Q: The target is the excreted virulence factor EspC (type VII ESX diderm) from Micromonosporaceae.

Target sequence: MTYISTMPFGPFVAEPPVEAMRQPAAASIQRCYRWLEAASPVLPQVAALAPGLVTAVQQYAAQQYAASLHQSVAVLQTVQHLRATVPGLPAL

Starting nanobody, numbered sequentially along its chain: QLQLVESGGGLVQPGGSLRLSCEASGFTPRFYLYGWYRQAPGKQRELVAYIFTVIFIFYADSVKGRFTISRDNAKNTVYLQMNSLRPEDTAIYYCAKFKFENFDGFELYWGKGTPVTVSS

Computed backbone of the complex, before any changes:
Amino acid sequence: MTYISTMPFGPFVAEPPVEAMRQPAAASIQRCYRWLEAASPVLPQVAALAPGLVTAVQQYAAQQYAASLHQSVAVLQTVQHLRATVPGLPAL
Amino acid sequence: QLQLVESGGGLVQPGGSLRLSCEASGFTPRFYLYGWYRQAPGKQRELVAYIFTVIFIFYADSVKGRFTISRDNAKNTVYLQMNSLRPEDTAIYYCAKFKFENFDGFELYWGKGTPVTVSS
């Protein structure tokens, strides 16, 4: 049997993570980070959101893009609540 | 081009200290997330600490109070001060950087690793 020098695609290759979720997850993480960076001088207590962002980054690094998106969206929902109740916070 | 170079690993006795350095080059200054990870033989790579550009710092529970992450922006270098070292801290330590591009995504970059052995 002769091996081909390129790796074949087929049913014996483990399925990759859902790539359609990769870019939305990355964009959501970026949005969280940009907001936290801008908000920190105004309200240092926003540091309490950082654990959720760290979780989303860890899930992204593990190629768990759907979970990462869900986690980072949860952070953004908290941001929206803060913006509705604390004046002077940056826009999303 | 984009490089992360770790140094400072070695052999140390339990209770000892080491300071790891990670010099980053070729990265833009915006949206910096640096992390230290470690991987012991036969185990998954695990997060040790993160440092964010806006002075947010996280530690894994197993290292809190013993390890300190810091950075020197002028040298584009991130440090991990490891005190009260234990045999379970034995691992290859990797520096990681999450690079944010405009709106297109972010990428994870790894250094080559620096080995740390804590043993009598």

Nothing here is measured; all structures and effects on binding are a model's predictions.

What does the first candidate, with mutations F31I, K99V, G105E and F106L, do to the interaction?

A: It is predicted to tighten it, and becomes the working design. In CDR3, L106 keeps the phenylalanine's packing against target A26, I29 and Y60 and adds a backbone hydrogen bond to Y60. Binder position 105 loses its backbone bond to target Q30, while binder F103 gains one. In CDR1, I31 still meets target Y33, and R30 no longer sits near the target's like-charged R34. Binder V99 makes no stable contact. No single mutation can take the credit.

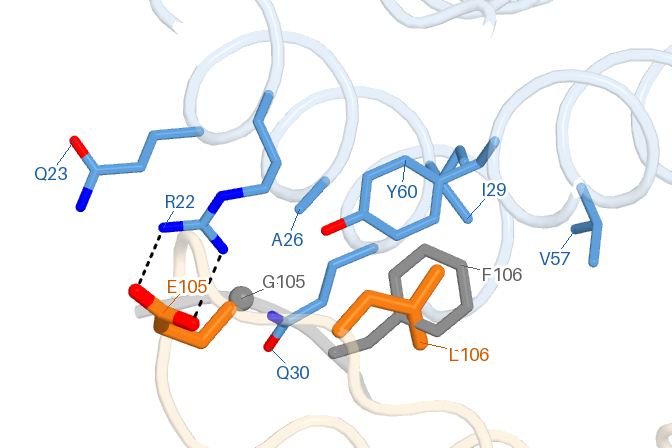
F106L and G105E near target Q23, A26, I29, Q30 and Y60, with old side chains grey, new ones orange and target residues blue. Dashes in these pictures mark polar contacts in a single prediction; the discussion ignores those that don't recur across predictions.

Q: Is binding increased, decreased or unchanged by F98W?

A: Decreased, in the prediction, so F98 stays. This CDR3 phenylalanine rests on target V57 and A61. Tryptophan also reaches target Y60, but binder L108 loses its contact with A61, suggesting that the larger ring crowds a neighbour.

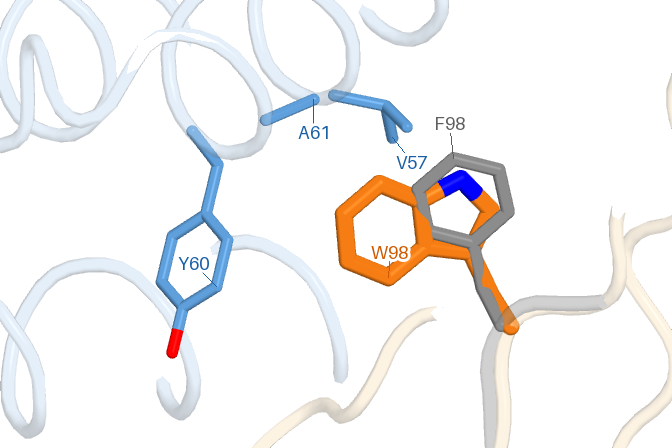
F98W beside target V57, Y60 and A61.

Q: Does combining F58Y and F100H raise binding?

A: No, predicted binding falls sharply, and both are dropped. F58 in CDR2 covers target P51 and V54, while F100 in CDR3 lies against target I29, Q30 and Y33. The candidate cannot be placed reliably, so its contacts are unknown. More polar rings may suit these largely nonpolar patches poorly.

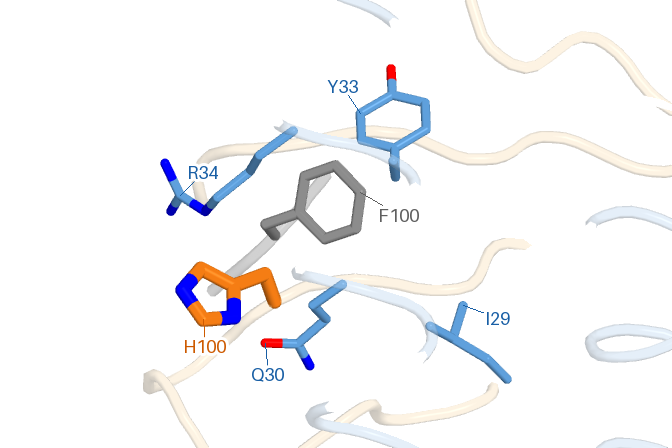
F100H with target I29, Q30, Y33 and R34.

Q: Would you expect the F56I variant to bind more poorly than the working design, or more strongly?

A: It is expected to bind more strongly, and is carried forward. This CDR2 position keeps target L36 and exchanges A47 for S40. A smaller, branched hydrophobic side chain may fit more easily against that helix.

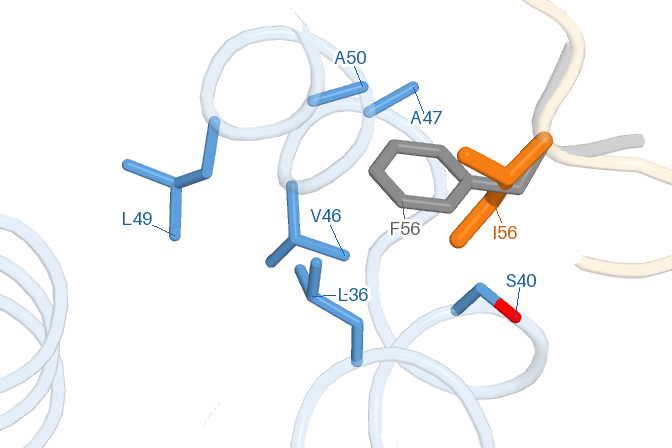
F56I among target L36, S40, A47 and A50.

Q: Is complex formation favoured or disfavoured by Y32S with N102S?

A: Favoured, according to the model, and both join the working design. In CDR3, N102 has no lasting contact, whereas S102 forms a backbone hydrogen bond to target Q30. In CDR1, S32 gives up the tyrosine's backbone bond to target Y33 and only grazes it. The new bond may outweigh the lost one, though neither mutation is seen alone.

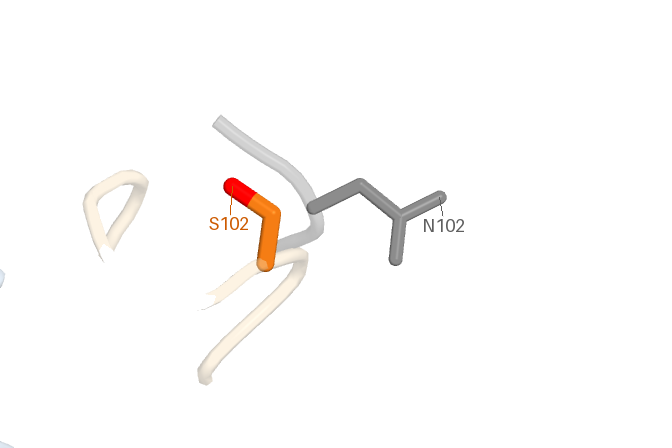
N102S, with no target residue near enough to be drawn.

Q: What do L33N and S102E do to the interaction?

A: They loosen it greatly in the model and are discarded. Binder N33 still touches target Y33, but sets a polar amide where leucine offers hydrocarbon. Binder E102 loses the backbone bond to target Q30. Despite some new packing elsewhere, binder I31, Y50 and F98 lose target Y33, V57 and A61, respectively, which suggests a shifted fit.

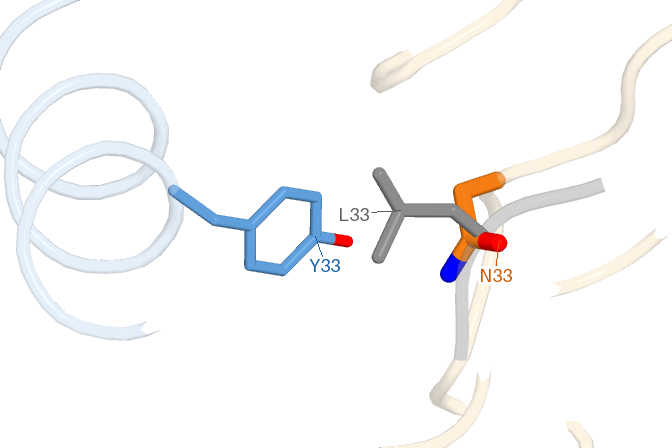
L33N next to target Y33.

Q: How would you classify the joint effect of I31M, F98V, F100R and L106K on binding?

A: Greatly decreased, as predicted by the model, so none is kept. No dependable arrangement of the complex emerges. The replaced residues together cover target A26, I29, Q30, Y33, V57, Y60 and A61. Putting positive charges on this mostly hydrophobic surface while shrinking binder F98 is plausibly costly.

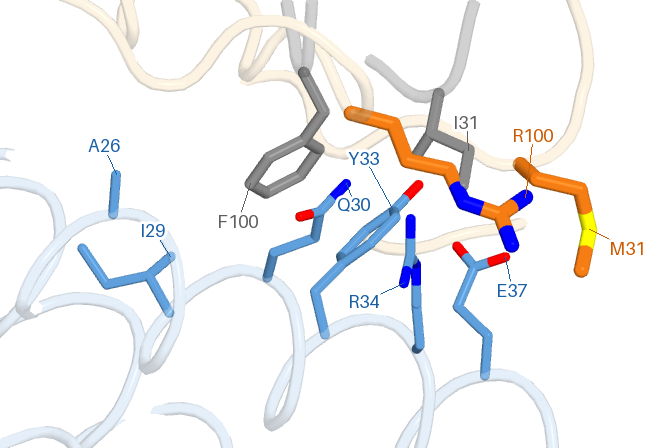
F100R and I31M near target I29, Q30, Y33, R34 and E37.

Q: Does F52Y with F100N raise binding?

A: It doesn't; computed binding is far lower, and the working design stands. F52 in CDR2 nestles against target Y33, L53 and V54, with a backbone bond to Y33, which binder F100 also touches. The candidate's position is too uncertain to give contacts, but added polarity and a missing ring probably disrupt the packing around that tyrosine.

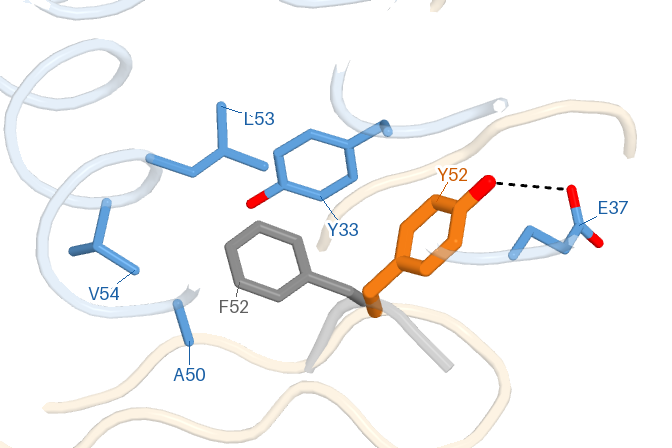
F52Y with target Y33, E37, A50, L53 and V54.

Q: Does the variant with F98I and F100L bind more poorly than the working design, comparably or better?

A: More poorly, by prediction, so both phenylalanines remain. Binder I98 loses target A61 and just brushes V57, while L100 keeps target Y33 but loses I29 and Q30. A new salt bridge from binder E105 to target R22 apparently cannot make up for the broad surfaces of the rings.

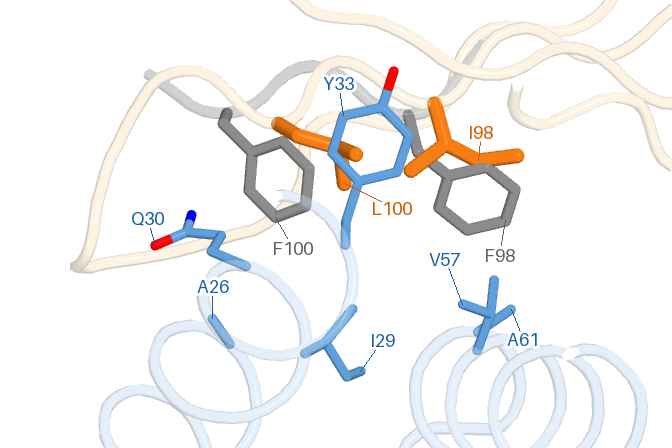
F100L and F98I facing target I29, Q30, Y33, V57 and A61.

Q: Do L106A and E107M favour or disfavour complex formation?

A: They are predicted to favour it, and both CDR3 mutations are adopted. Binder A106 releases target A26 and I29 but retains its packing and backbone bond with Y60. Binder F98 now meets target I29 and Y60 in place of A61, perhaps using room freed by the leucine. M107 has no stable contact and forfeits the glutamate's salt bridge to target R22, so that bridge seems dispensable.

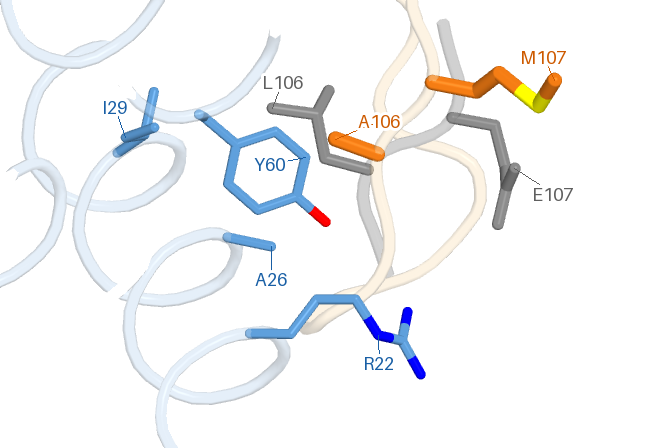
L106A and E107M beside target R22, A26, I29 and Y60.

Q: What happens to the interaction with F100N and D104T?

A: The modelled interaction loosens drastically, and neither is retained. The mutations remove the binder's ring from target I29, Q30 and Y33 and replace the aspartate that hydrogen-bonds to target Q23. There is no trustworthy structure to show what takes their place.

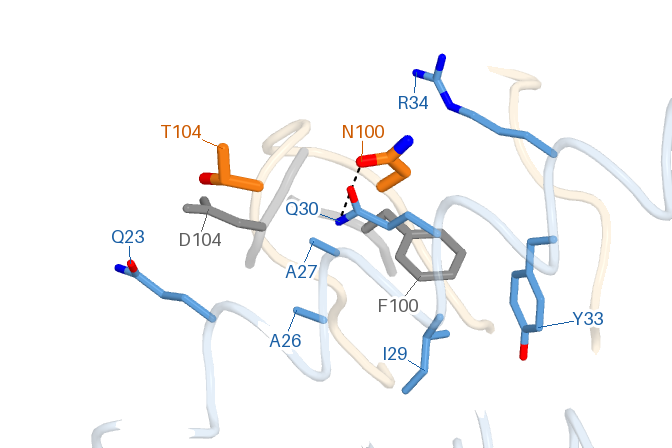
F100N and D104T near target Q23, I29, Q30 and Y33.

Q: Classify binding with L33V, F103Y, D104I and A106L as increased, decreased or unchanged.

A: Decreased, by a large predicted margin, so the candidate is set aside. Binder V33 no longer reaches target Y33, and I104 touches target Q23 without the hydrogen bond. Binder Y103 keeps the backbone bond to target Q30 and adds packing on A27. L106 reclaims target I29 as binder F98 loses it, consistent with the two competing for space.

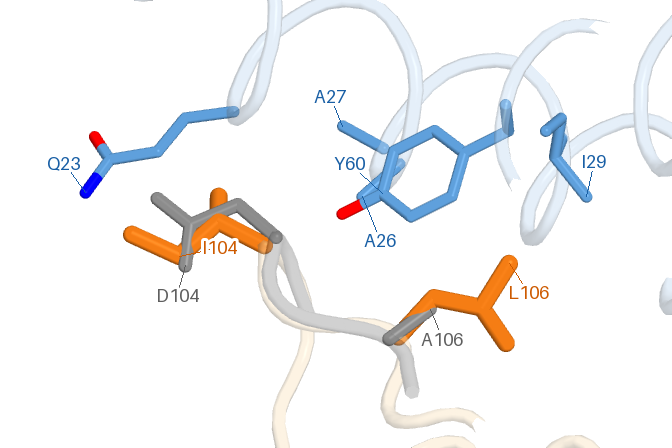
A106L and D104I with target Q23, A26, A27, I29 and Y60.

Q: Does L108V raise binding?

A: No, it lowers predicted binding, and L108 stays. Both side chains at this CDR3 position touch target A61, so the contacts do not explain the loss.

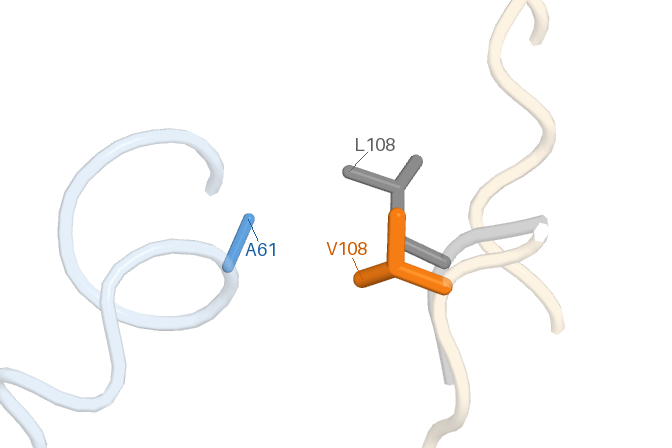
L108V beside target A61.

Q: With F58A and L108V together, would you expect poorer or stronger binding than the working design?

A: Far poorer binding is expected, and the pair is rejected. Binder V108 still meets target A61, but A58 leaves target P51 and V54 uncovered, and binder E105 loses a salt bridge to target R22. Since L108V alone costs less, removing the ring at binder position 58 probably accounts for the extra damage.

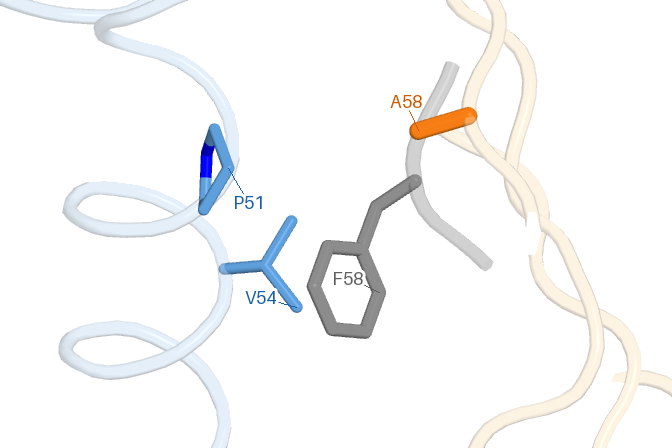
F58A opposite target P51 and V54.

Q: Is complex formation favoured or disfavoured by F100L alone?

A: Strongly disfavoured in the model, which finds no convincing placement, so F100 is kept. Hydrophobicity alone seems insufficient against target I29, Q30 and Y33, where a flat ring may fit better. The earlier pairing with F98I is less harmful, but it starts from a different working design, and the contacts leave the difference unexplained.

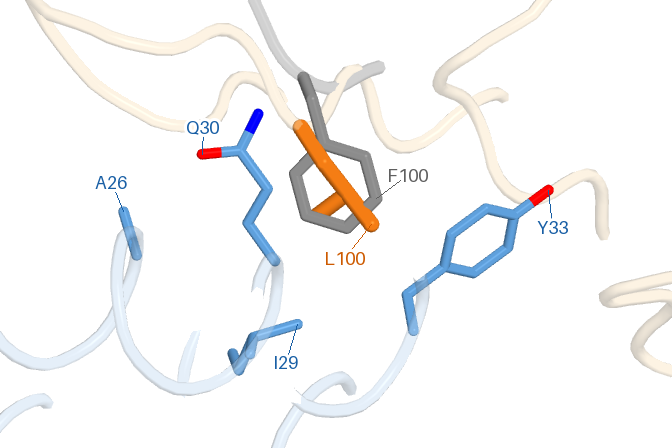
F100L with target A26, I29, Q30 and Y33.

Q: What does L33W combined with F100L do to the interaction?

A: It is computed to loosen it severely, and the working design is unchanged. Binder W33 extends from target Y33 to I29 and V57, while L100 holds target Q30 and Y33, gaining a backbone bond to Q30 but losing I29. Binder D104 and A106 lose their packing on target Q23 and Y60, respectively, and E105 loses a hydrogen bond to Q23. The extra reach in CDR1 does not appear to compensate.

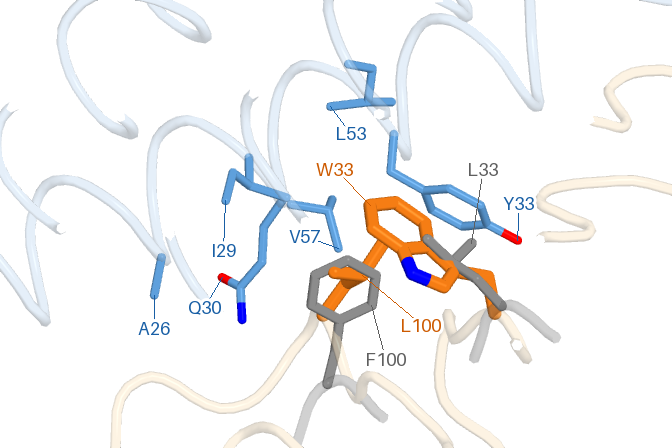
F100L and L33W among target I29, Q30, Y33, L53 and V57.

Q: Is binding increased, decreased or unchanged with F103S and L108I?

A: Essentially unchanged in the prediction, so neither is taken up. Binder S103 loses the backbone bond to target Q30 and only skims A27 and Q30, while I108 maintains contact with target A61. The ring at binder position 103 seems to contribute little.

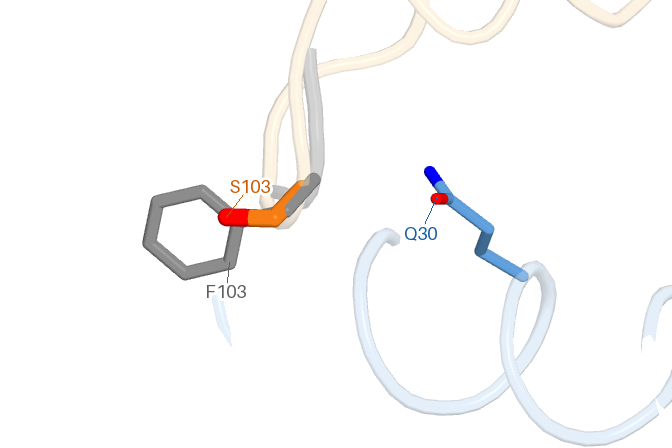
F103S near target Q30.

Q: Does F103R raise binding?

A: It doesn't; predicted binding is about level, and F103 remains. Arginine preserves the backbone bond to target Q30, a contact that needs no particular side chain, which may help explain the tolerance here.

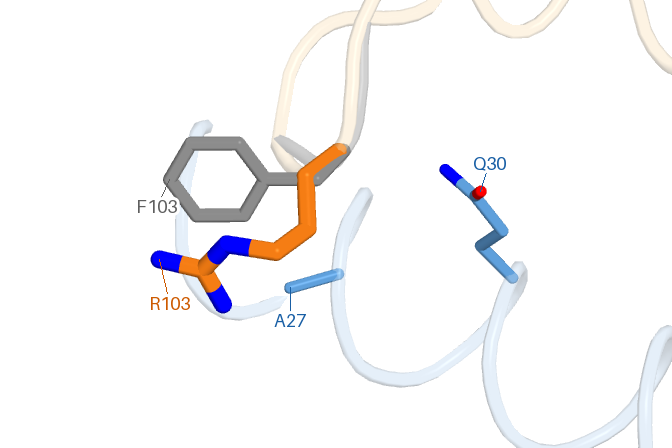
F103R beside target A27 and Q30.

Q: Does the variant with F98W and S102E bind more poorly or more strongly than the working design?

A: Much more poorly, the model predicts, so neither is carried forward. Binder F98 fits against target I29, V57 and Y60, and S102 bonds through the backbone to target Q30. The new contacts cannot be determined reliably. Tryptophan may again be too bulky, and glutamate may disturb the loop.

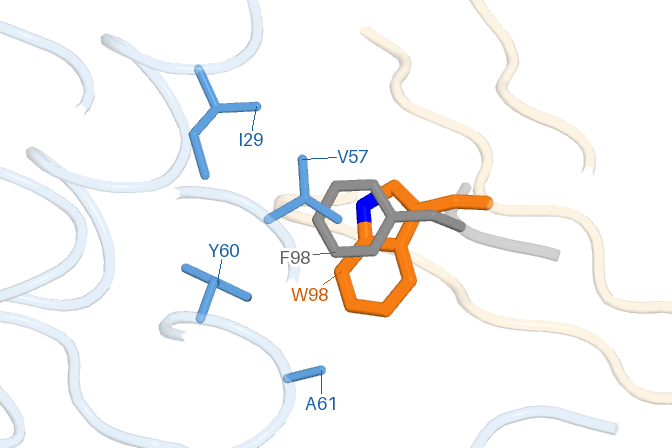
F98W with target I29, V57, Y60 and A61.

Q: Which design is best overall?

A: The one carrying F31I, Y32S, F56I, K99V, N102S, G105E, F106A and E107M relative to the start. It is predicted to bind far better than the starting nanobody, with a confidently modelled interface.

Final sequence: QLQLVESGGGLVQPGGSLRLSCEASGFTPRISLYGWYRQAPGKQRELVAYIFTVIIIFYADSVKGRFTISRDNAKNTVYLQMNSLRPEDTAIYYCAKFVFESFDEAMLYWGKGTPVTVSS

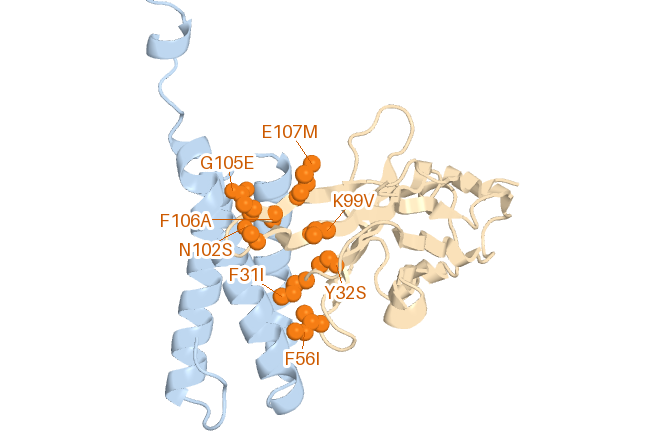
The whole final complex, with the target pale blue, the binder pale orange and side chains that differ from the start as orange spheres.

Q: What does this target want from a binder?

A: The predictions favour closely fitted hydrophobic side chains across its helices. The clearest preferences are binder F100 on target I29, Q30 and Y33, binder F98 on target I29, V57 and Y60, and binder F58 on target P51 and V54. Binder I31, L33 and F52 also surround target Y33, although their separate contributions are unresolved.

Elsewhere on the binder, isoleucine is preferred to phenylalanine at 56, and leucine or probably isoleucine to valine at 108. Alanine does well at 106, at least alongside M107. CDR3 supplies the polar contacts, with backbone bonds from 102 and 103 to target Q30 and from 106 to target Y60, and with D104 and E105 facing target Q23 and R22. Binder position 103 accepts very different side chains.

The predictions argue against replacing binder F100, enlarging F98 or stripping the ring from F58. Less certainly, because these changes come only in combinations, they also discourage shrinking F98, replacing L33 or D104, and placing glutamate at 102.